Q: The target is the LPS export ABC transporter periplasmic protein LptC, from the Terrabacteria group.

Target sequence: MGTIMGTPWRLILASGAAALAASSWGSPGRLAVVAGAVEPVPAPFVDIQGTRLTGADDAGRKQWELQAASVQIDRERNTLTLADVTGWLYRGGARQLQLHAPRATYQSQTGTVELAGGVTASAPDGRRIIAERVRWTGAHLTAAGGIVLTQPGMTVRADQMSGDVAFDWVTFEGHVAITFTPQ

Starting minibinder: EITLLSTKDMIRFLKDSGVIDDISEEEIDKLAKGGKLPMNLKEFLENPEIKEKLKKYIEKKEKQ

Folding the sequences together gives this model.
Amino acid sequence: MGTIMGTPWRLILASGAAALAASSWGSPGRLAVVAGAVEPVPAPFVDIQGTRLTGADDAGRKQWELQAASVQIDRERNTLTLADVTGWLYRGGARQLQLHAPRATYQSQTGTVELAGGVTASAPDGRRIIAERVRWTGAHLTAAGGIVLTQPGMTVRADQMSGDVAFDWVTFEGHVAITFTPQ
Amino acid sequence: EITLLSTKDMIRFLKDSGVIDDISEEEIDKLAKGGKLPMNLKEFLENPEIKEKLKKYIEKKEKQ
């Protein structure tokens, strides 16, 4: 079975890691869709089970998950609207950031997730990111409506931020200011 | 005490520290004028030497 996203960029595969990274397999519930028996998510790999959504990369590794208190289905717009959302972003199989938002939407045709109404992301290392909206499709993530990133001793403010869900590389854009504070 | 670092100064620091690629001053100017700050956030947060280098960089900029 070939890769679902066709061939990834050859430069990415030059490391040879694909040959030995015994990727997780046996991911039960991958196609479990509770509400409405919606067709399988095309891409990214998103699994929907009740009020829980999970996304994985093309090797089946979990990249994110969302849990909501309630879900409303709009079949005309192919949209799930989620209320009171908690979630996680993953890197290397481990939770990196915990997300909270009052509302989220999932667009099944594009695989796009949007958190809105004030989004908070936090990590055990004290890193915290606040934004009005966060959106991602696959591995690409954007945040907007005013960004505040804090960690011990440093604050970054910007109008928007982009990067990937693994949070390795980010770009802050618009009225970028960096402040260093004591303790 | 609060110290505010400009976008251009931060980009220079990140370049000089090896956190981002070696780019020319012209490219730094273009990024700063565009209001963009690229950052390897993982390297910045997980490398303890970066915080010490940043402190020294700020002290140098404040002297001259």
């Amino acid at each position: 079975m070939g890769t679902i996203m066709g061939t990834p960029w050859r430069l990415i595969l030059a490391s040879g890691a694909a040959a030995l990274a015994a990727s997780s397999w046996g991911s039960p519930g991958r196609l479990a869709v509770v509400a409405g028996a919606v067709e399988p998510v095309p891409a990214p790999f998103v699994d929907i089970q009740g009020t829980r959504l999970t996304g994985a990369d093309d090797a089946g590794r979990k990249q994110w998950e969302l849990q909501a208190a309630s879900v409303q289905i709009d079949r005309e717009r192919n949209t799930l609207t989620l209320a009171d959302v908690t979630g996680w972003l993953y890197r290397g199989g481990a939770r990196q950031l915990q997300l909270h938002a009052p509302r989220a939407t999932y667009q099944s045709q594009t695989g796009t997730v949007e958190l809105a109404g004030g989004v908070t992301a936090s990590a055990p290392d004290g890193r915290r990111i606040i934004a009005e909206r966060v959106r991602w499709t696959g591995a690409h993530l954007t945040a907007a409506g005013g960004i505040v990133l804090t960690q011990p001793g440093m604050t970054v403010r910007a109008d928007q931020m982009s990067g990937d869900v693994a949070f390795d590389w980010v770009t802050f854009e618009g009225h970028v200011a960096i402040t260093f504070t004591p303790q | 005490e609060i110290t505010l670092l400009s976008t251009k100064d931060m980009i220079r620091f990140l370049k000089d520290s090896g956190v981002i690629d070696d780019i020319s001053e012209e490219e730094i100017d273009k990024l700063a004028k565009g209001g963009k700050l690229p950052m390897n956030l993982k390297e910045f947060l997980e490398n303890p030497e970066i915080k010490e280098k940043l402190k020294k960089y700020i002290e140098k900029k404040e002297k001259q």

A: All structures and outcomes here are computed, and every statement about binding rests on a predicted assessment of the interface.

Q: What does L5V/M39F do to the binder?

A: It ranks worse, and the variant cannot be placed reliably. In the parent sequence, L5 and M39 form backbone hydrogen bonds with target I178 and V170, and M39 rests against target F172. Either edit could be responsible.

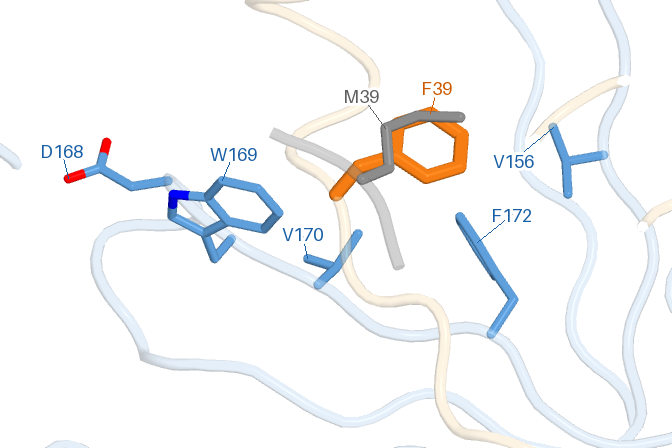
M39F is overlaid on the earlier pose near target V156, V170 and F172, with the old side chain gray, the new one orange and target residues blue. In every panel, a dashed line is a polar contact in that particular model; some don't hold up in repeat predictions, and the text doesn't count them.

Q: And M39Y alone, in the binder's second strand?

A: The predicted effect is negative, again without a trustworthy pose. A rigid ring may not fit where flexible methionine lies against target F172.

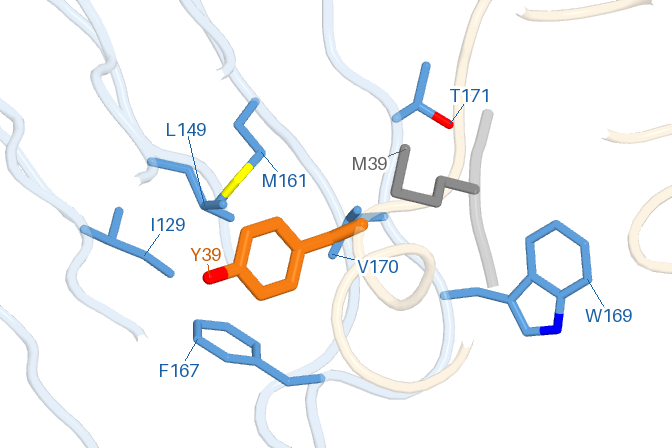
M39Y is overlaid on the earlier pose near target I129, L149 and V170.

Q: What about G35A, in the loop before that strand?

A: It scores below the parent sequence, and its placement is uncertain. G35 makes a backbone hydrogen bond with target G174, which may require a bend that glycine adopts more easily.

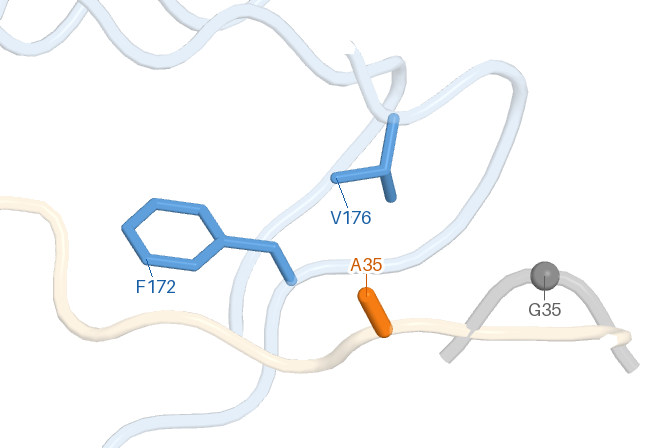
G35A is overlaid on the earlier pose near target F172 and V176.

Q: How does T7F/L37Y/K42G fare?

A: It comes out behind in the prediction, with no dependable pose. Originally, T7 grazes target V176, L37 nestles among target F172, V176 and I178, and K42 meets target R91 and D168. The rings might crowd the interface, or glycine might loosen the helix.

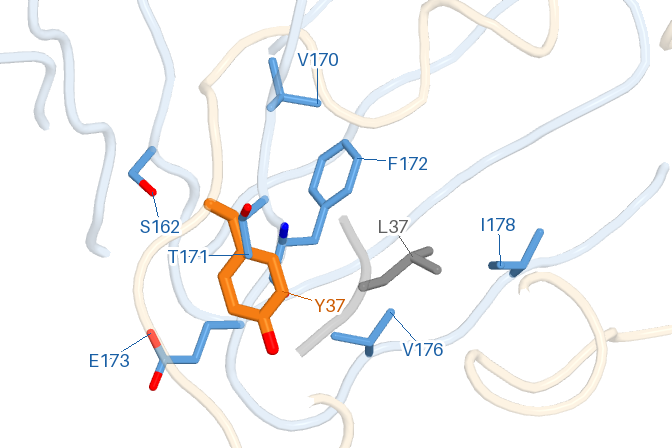
L37Y is overlaid on the earlier pose near target F172, V176 and I178.

Q: What happens with I20M/L45F?

A: The pair ranks far better and becomes the parent sequence. In a binder loop, M20 keeps isoleucine's contact with target W169 and adds W9. In the third helix, F45 keeps leucine's contact with target R127 and adds L149 and Q151. Both plausibly bury more surface, so neither earns sole credit.

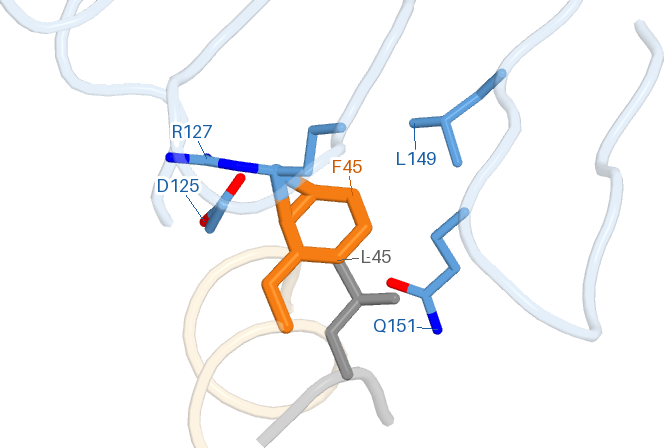
L45F is shown with target R127, L149 and Q151.

Q: And T7I, in the first helix?

A: It is computed to be favorable and is carried forward. Threonine only brushes target V176, whereas isoleucine settles against it. Replacing a hydroxyl with more hydrocarbon probably suits this nonpolar neighbor.

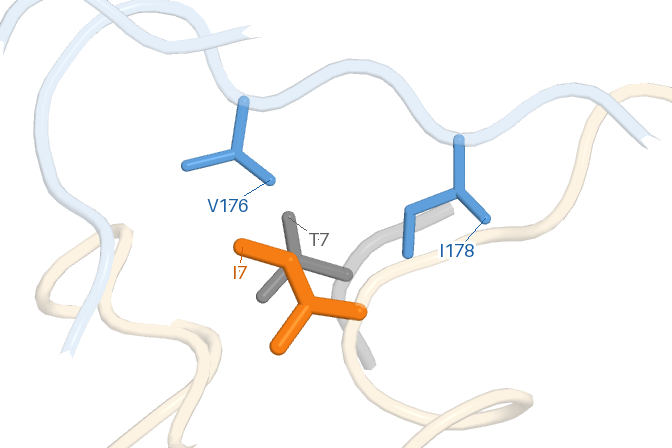
T7I is shown with target V176 and I178.

Q: What comes of L4F/L5V/M39Q?

A: The predicted effect is strongly negative, and no reliable pose emerges. The binder's L4, L5 and M39 previously touch target T179, I178 and F172, respectively. Polar glutamine may be a poor substitute for methionine, but the edits cannot be separated.

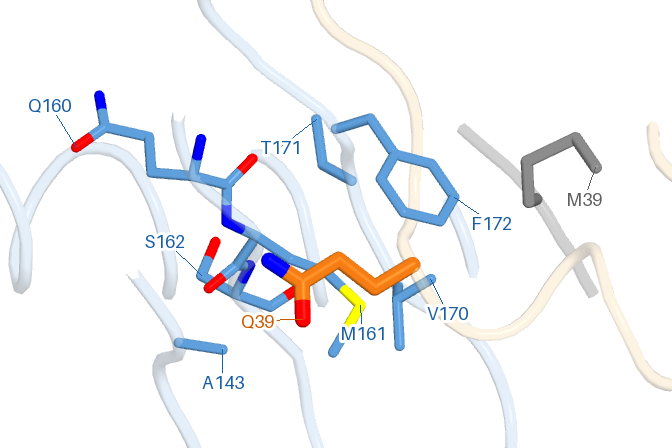
M39Q is overlaid on the earlier pose near target M161, V170 and F172.

Q: How about E27D/F44Y?

A: It scores far below the parent sequence, and the binder shifts. E27 had a salt bridge with target R10, while F44 lay against target L149, Q151 and M154 and hydrogen-bonded through its backbone to R127. Neither replacement holds a steady contact. A shortened acid or a buried hydroxyl could each contribute.

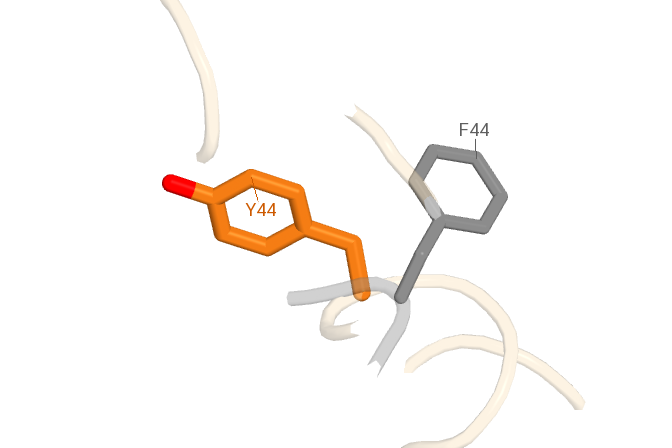
F44Y is shown with the old binder overlaid on the new pose and no target residue close enough to draw.

Q: What does L5I do by itself?

A: It ranks far worse. The backbone hydrogen bond to target I178 survives, but the side chain trades I178 for F180. The pose moves, and binder M20 loses target W9. Branching nearer the backbone may alter how the binder sits in this sequence context.

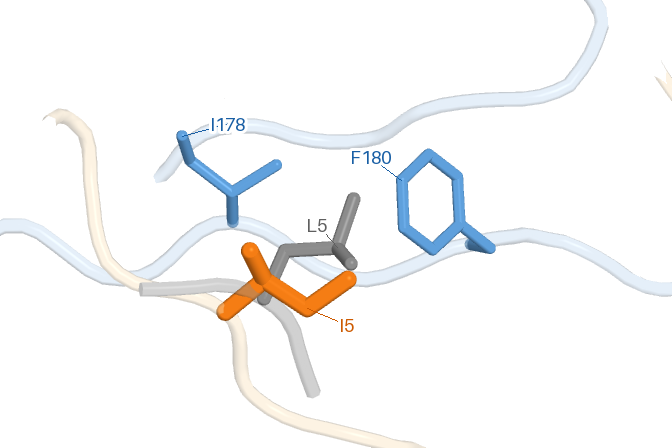
L5I is shown with target I178 and F180.

Q: And I2P, in the first strand?

A: It comes out ahead in the prediction, giving a new parent sequence. Proline touches target T179 just as isoleucine does, and target Q151 passes from binder F44 to F45. These contacts do not clearly explain the gain, though proline might stiffen the chain's end.

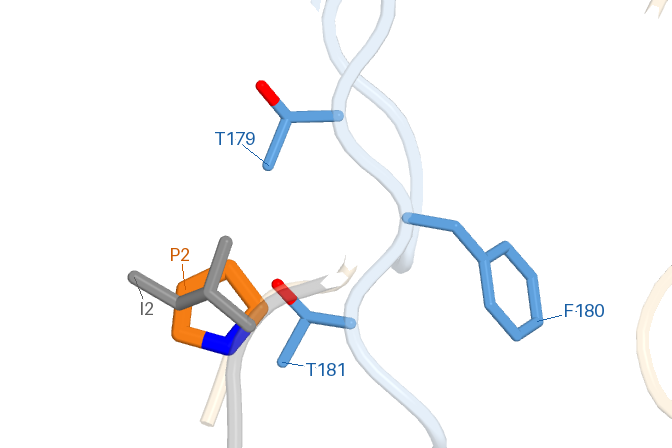
I2P is shown with target T179, F180 and T181.

Q: What about E27D alone, in the second helix?

A: It is computed to be unfavorable. The shorter acid gives up the salt bridge with target R10 and lies against W9 and L13. Binder G35 also loses its hydrogen bond to target G174. Here, the new contacts apparently fail to compensate.

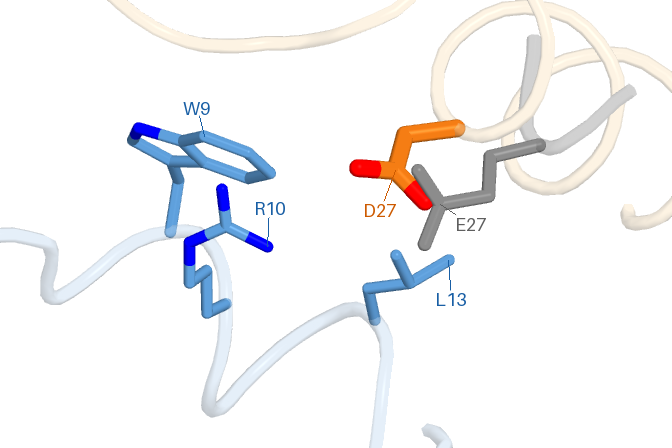
E27D is shown with target W9, R10 and L13.

Q: How does T3V fare?

A: It ranks about level, so the parent sequence stays. Both residues hydrogen-bond to target F180 through the backbone, which likely makes the hydroxyl dispensable.

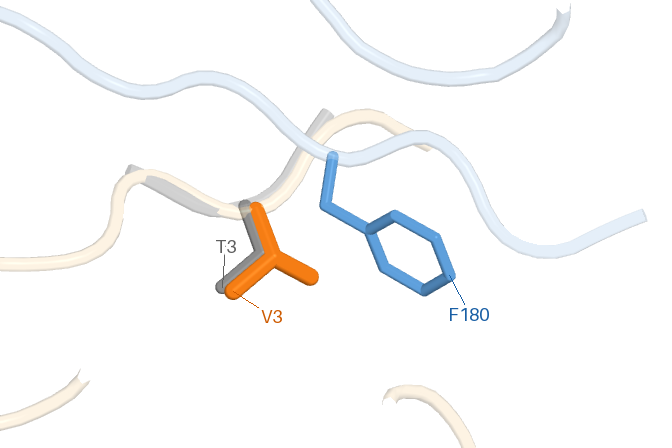
T3V is shown with target F180.

Q: And M10L, in the first helix?

A: The prediction puts it far behind. Leucine still touches target I178, but binder L5 loses that residue, and binder M20 loses target W9 and W169. The branched side chain may disturb packing well beyond its own position.

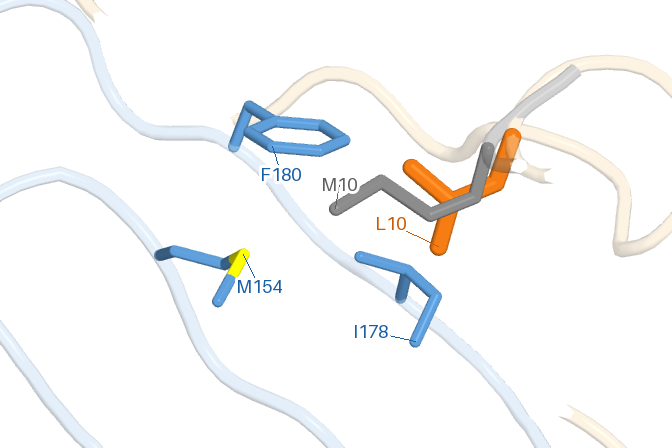
M10L is shown with target M154, I178 and F180.

Q: What does the loop edit I23K do?

A: It scores far below the parent sequence. Isoleucine rests on target W9, while lysine finds no steady partner, and binder M20 loses W9 too. A positive charge probably suits neither this nonpolar patch nor nearby target R10.

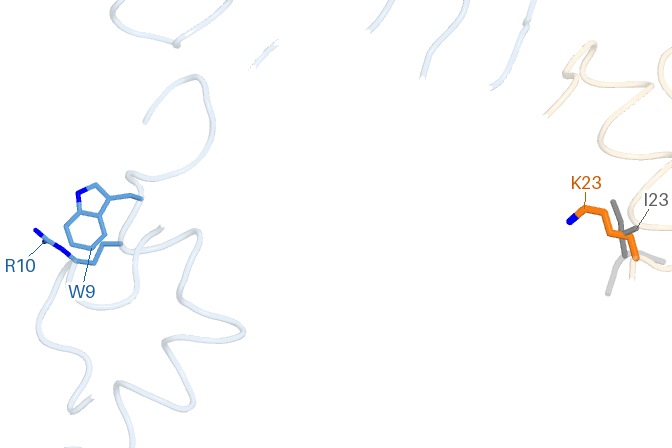
I23K is shown with target W9 and R10.

Q: What happens with L5I/L14Q/E27D?

A: The predicted effect is positive, and all three enter the parent sequence. I5 now touches both target I178 and F180, and D27 again exchanges target R10 for W9 and L13. Q14 grazes target W169, where leucine had no steady contact. Binder P38 also gains target W9. L5I and E27D each ranked worse alone, so context seems to matter, but L14Q is never isolated and cannot take the credit.

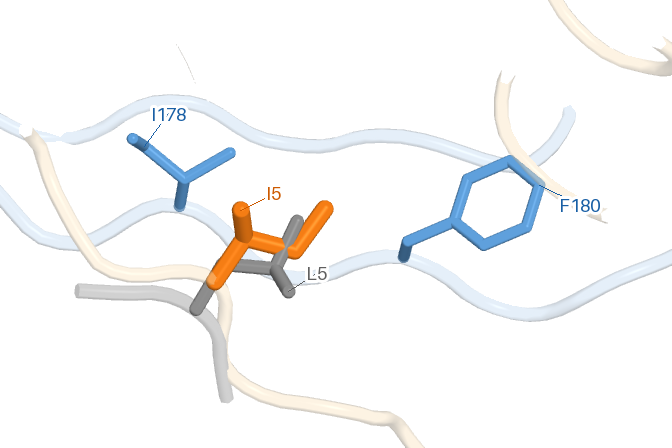
L5I is shown with target I178 and F180.

Q: How about Q14M/F45N?

A: It ranks worse. M14 loses the light touch on target W169, and N45 keeps target R127 but loses L149 and Q151. A small polar side chain probably covers that patch less well than a ring, although either edit may contribute.

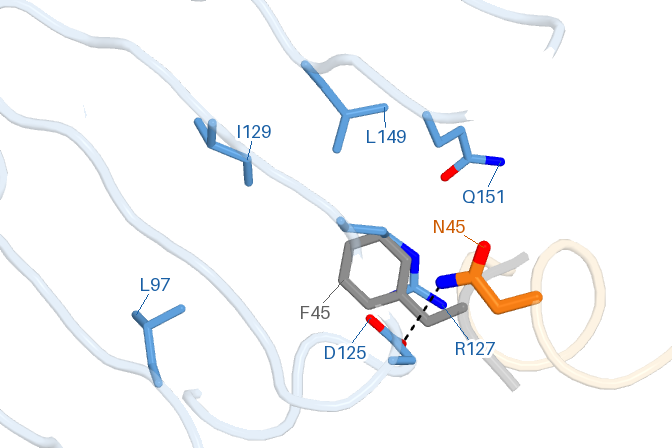
F45N is shown with target R127, L149 and Q151.

Q: And D21Q/D27N?

A: It scores about the same and is not kept. Binder residue 21 lets go of target T7, residue 27 of target W9 and L13, and I23 of target W9. Those contacts seem to count for little in this variant.

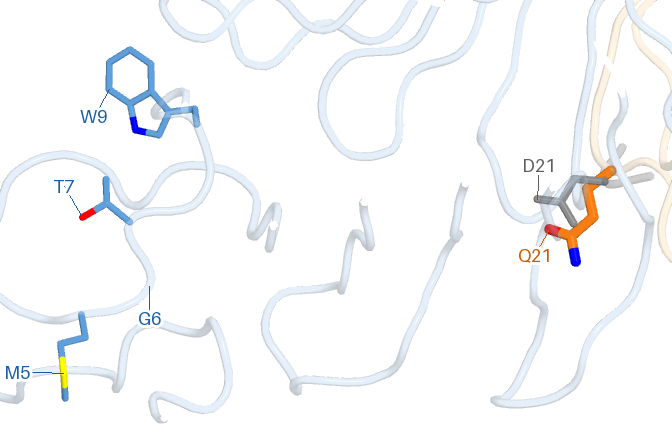
D21Q is shown with target G6, T7 and W9.

Q: Which design is best overall?

A: The one carrying I2P/L5I/T7I/L14Q/I20M/E27D/L45F ranks far better than the start, with a confidently predicted interface.

Its sequence: EPTLISIKDMIRFQKDSGVMDDISEEDIDKLAKGGKLPMNLKEFFENPEIKEKLKKYIEKKEKQ

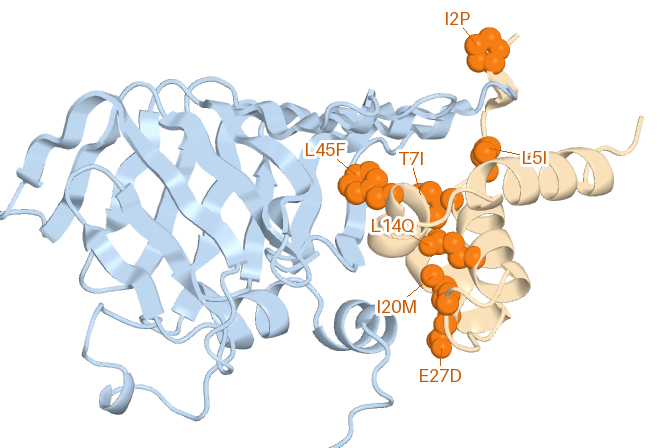
The final complex has the target in pale blue, the binder in pale orange and the side chains changed from the start as orange spheres.

Q: What does this target want from a binder?

A: The predictions favor backbone pairing supported by well-fitted nonpolar side chains. Binder residues 3, 5, 35, 37, 39, 41 and 42 hydrogen-bond along the target's stretch from D168 to F180. Around them, the favored binder side chains are isoleucine at 7 against target V176, methionine at 10 against target I178, and leucine at 37 and methionine at 39 against target F172.

On the flanks, the predictions favor binder F44 against target M154, binder F45 across target R127, L149 and Q151, and binder M20 and I23 against target W9. The cases for positions 20, 37, 44 and 45 rest on combined edits. Proline is favored at binder position 2, and position 3 tolerates valine.

The predictions disfavor alanine at binder position 35, rings at 39, leucine at 10 and lysine at 23. Isoleucine at 5 and aspartate at 27 are unfavorable singly and come out ahead only together with Q14.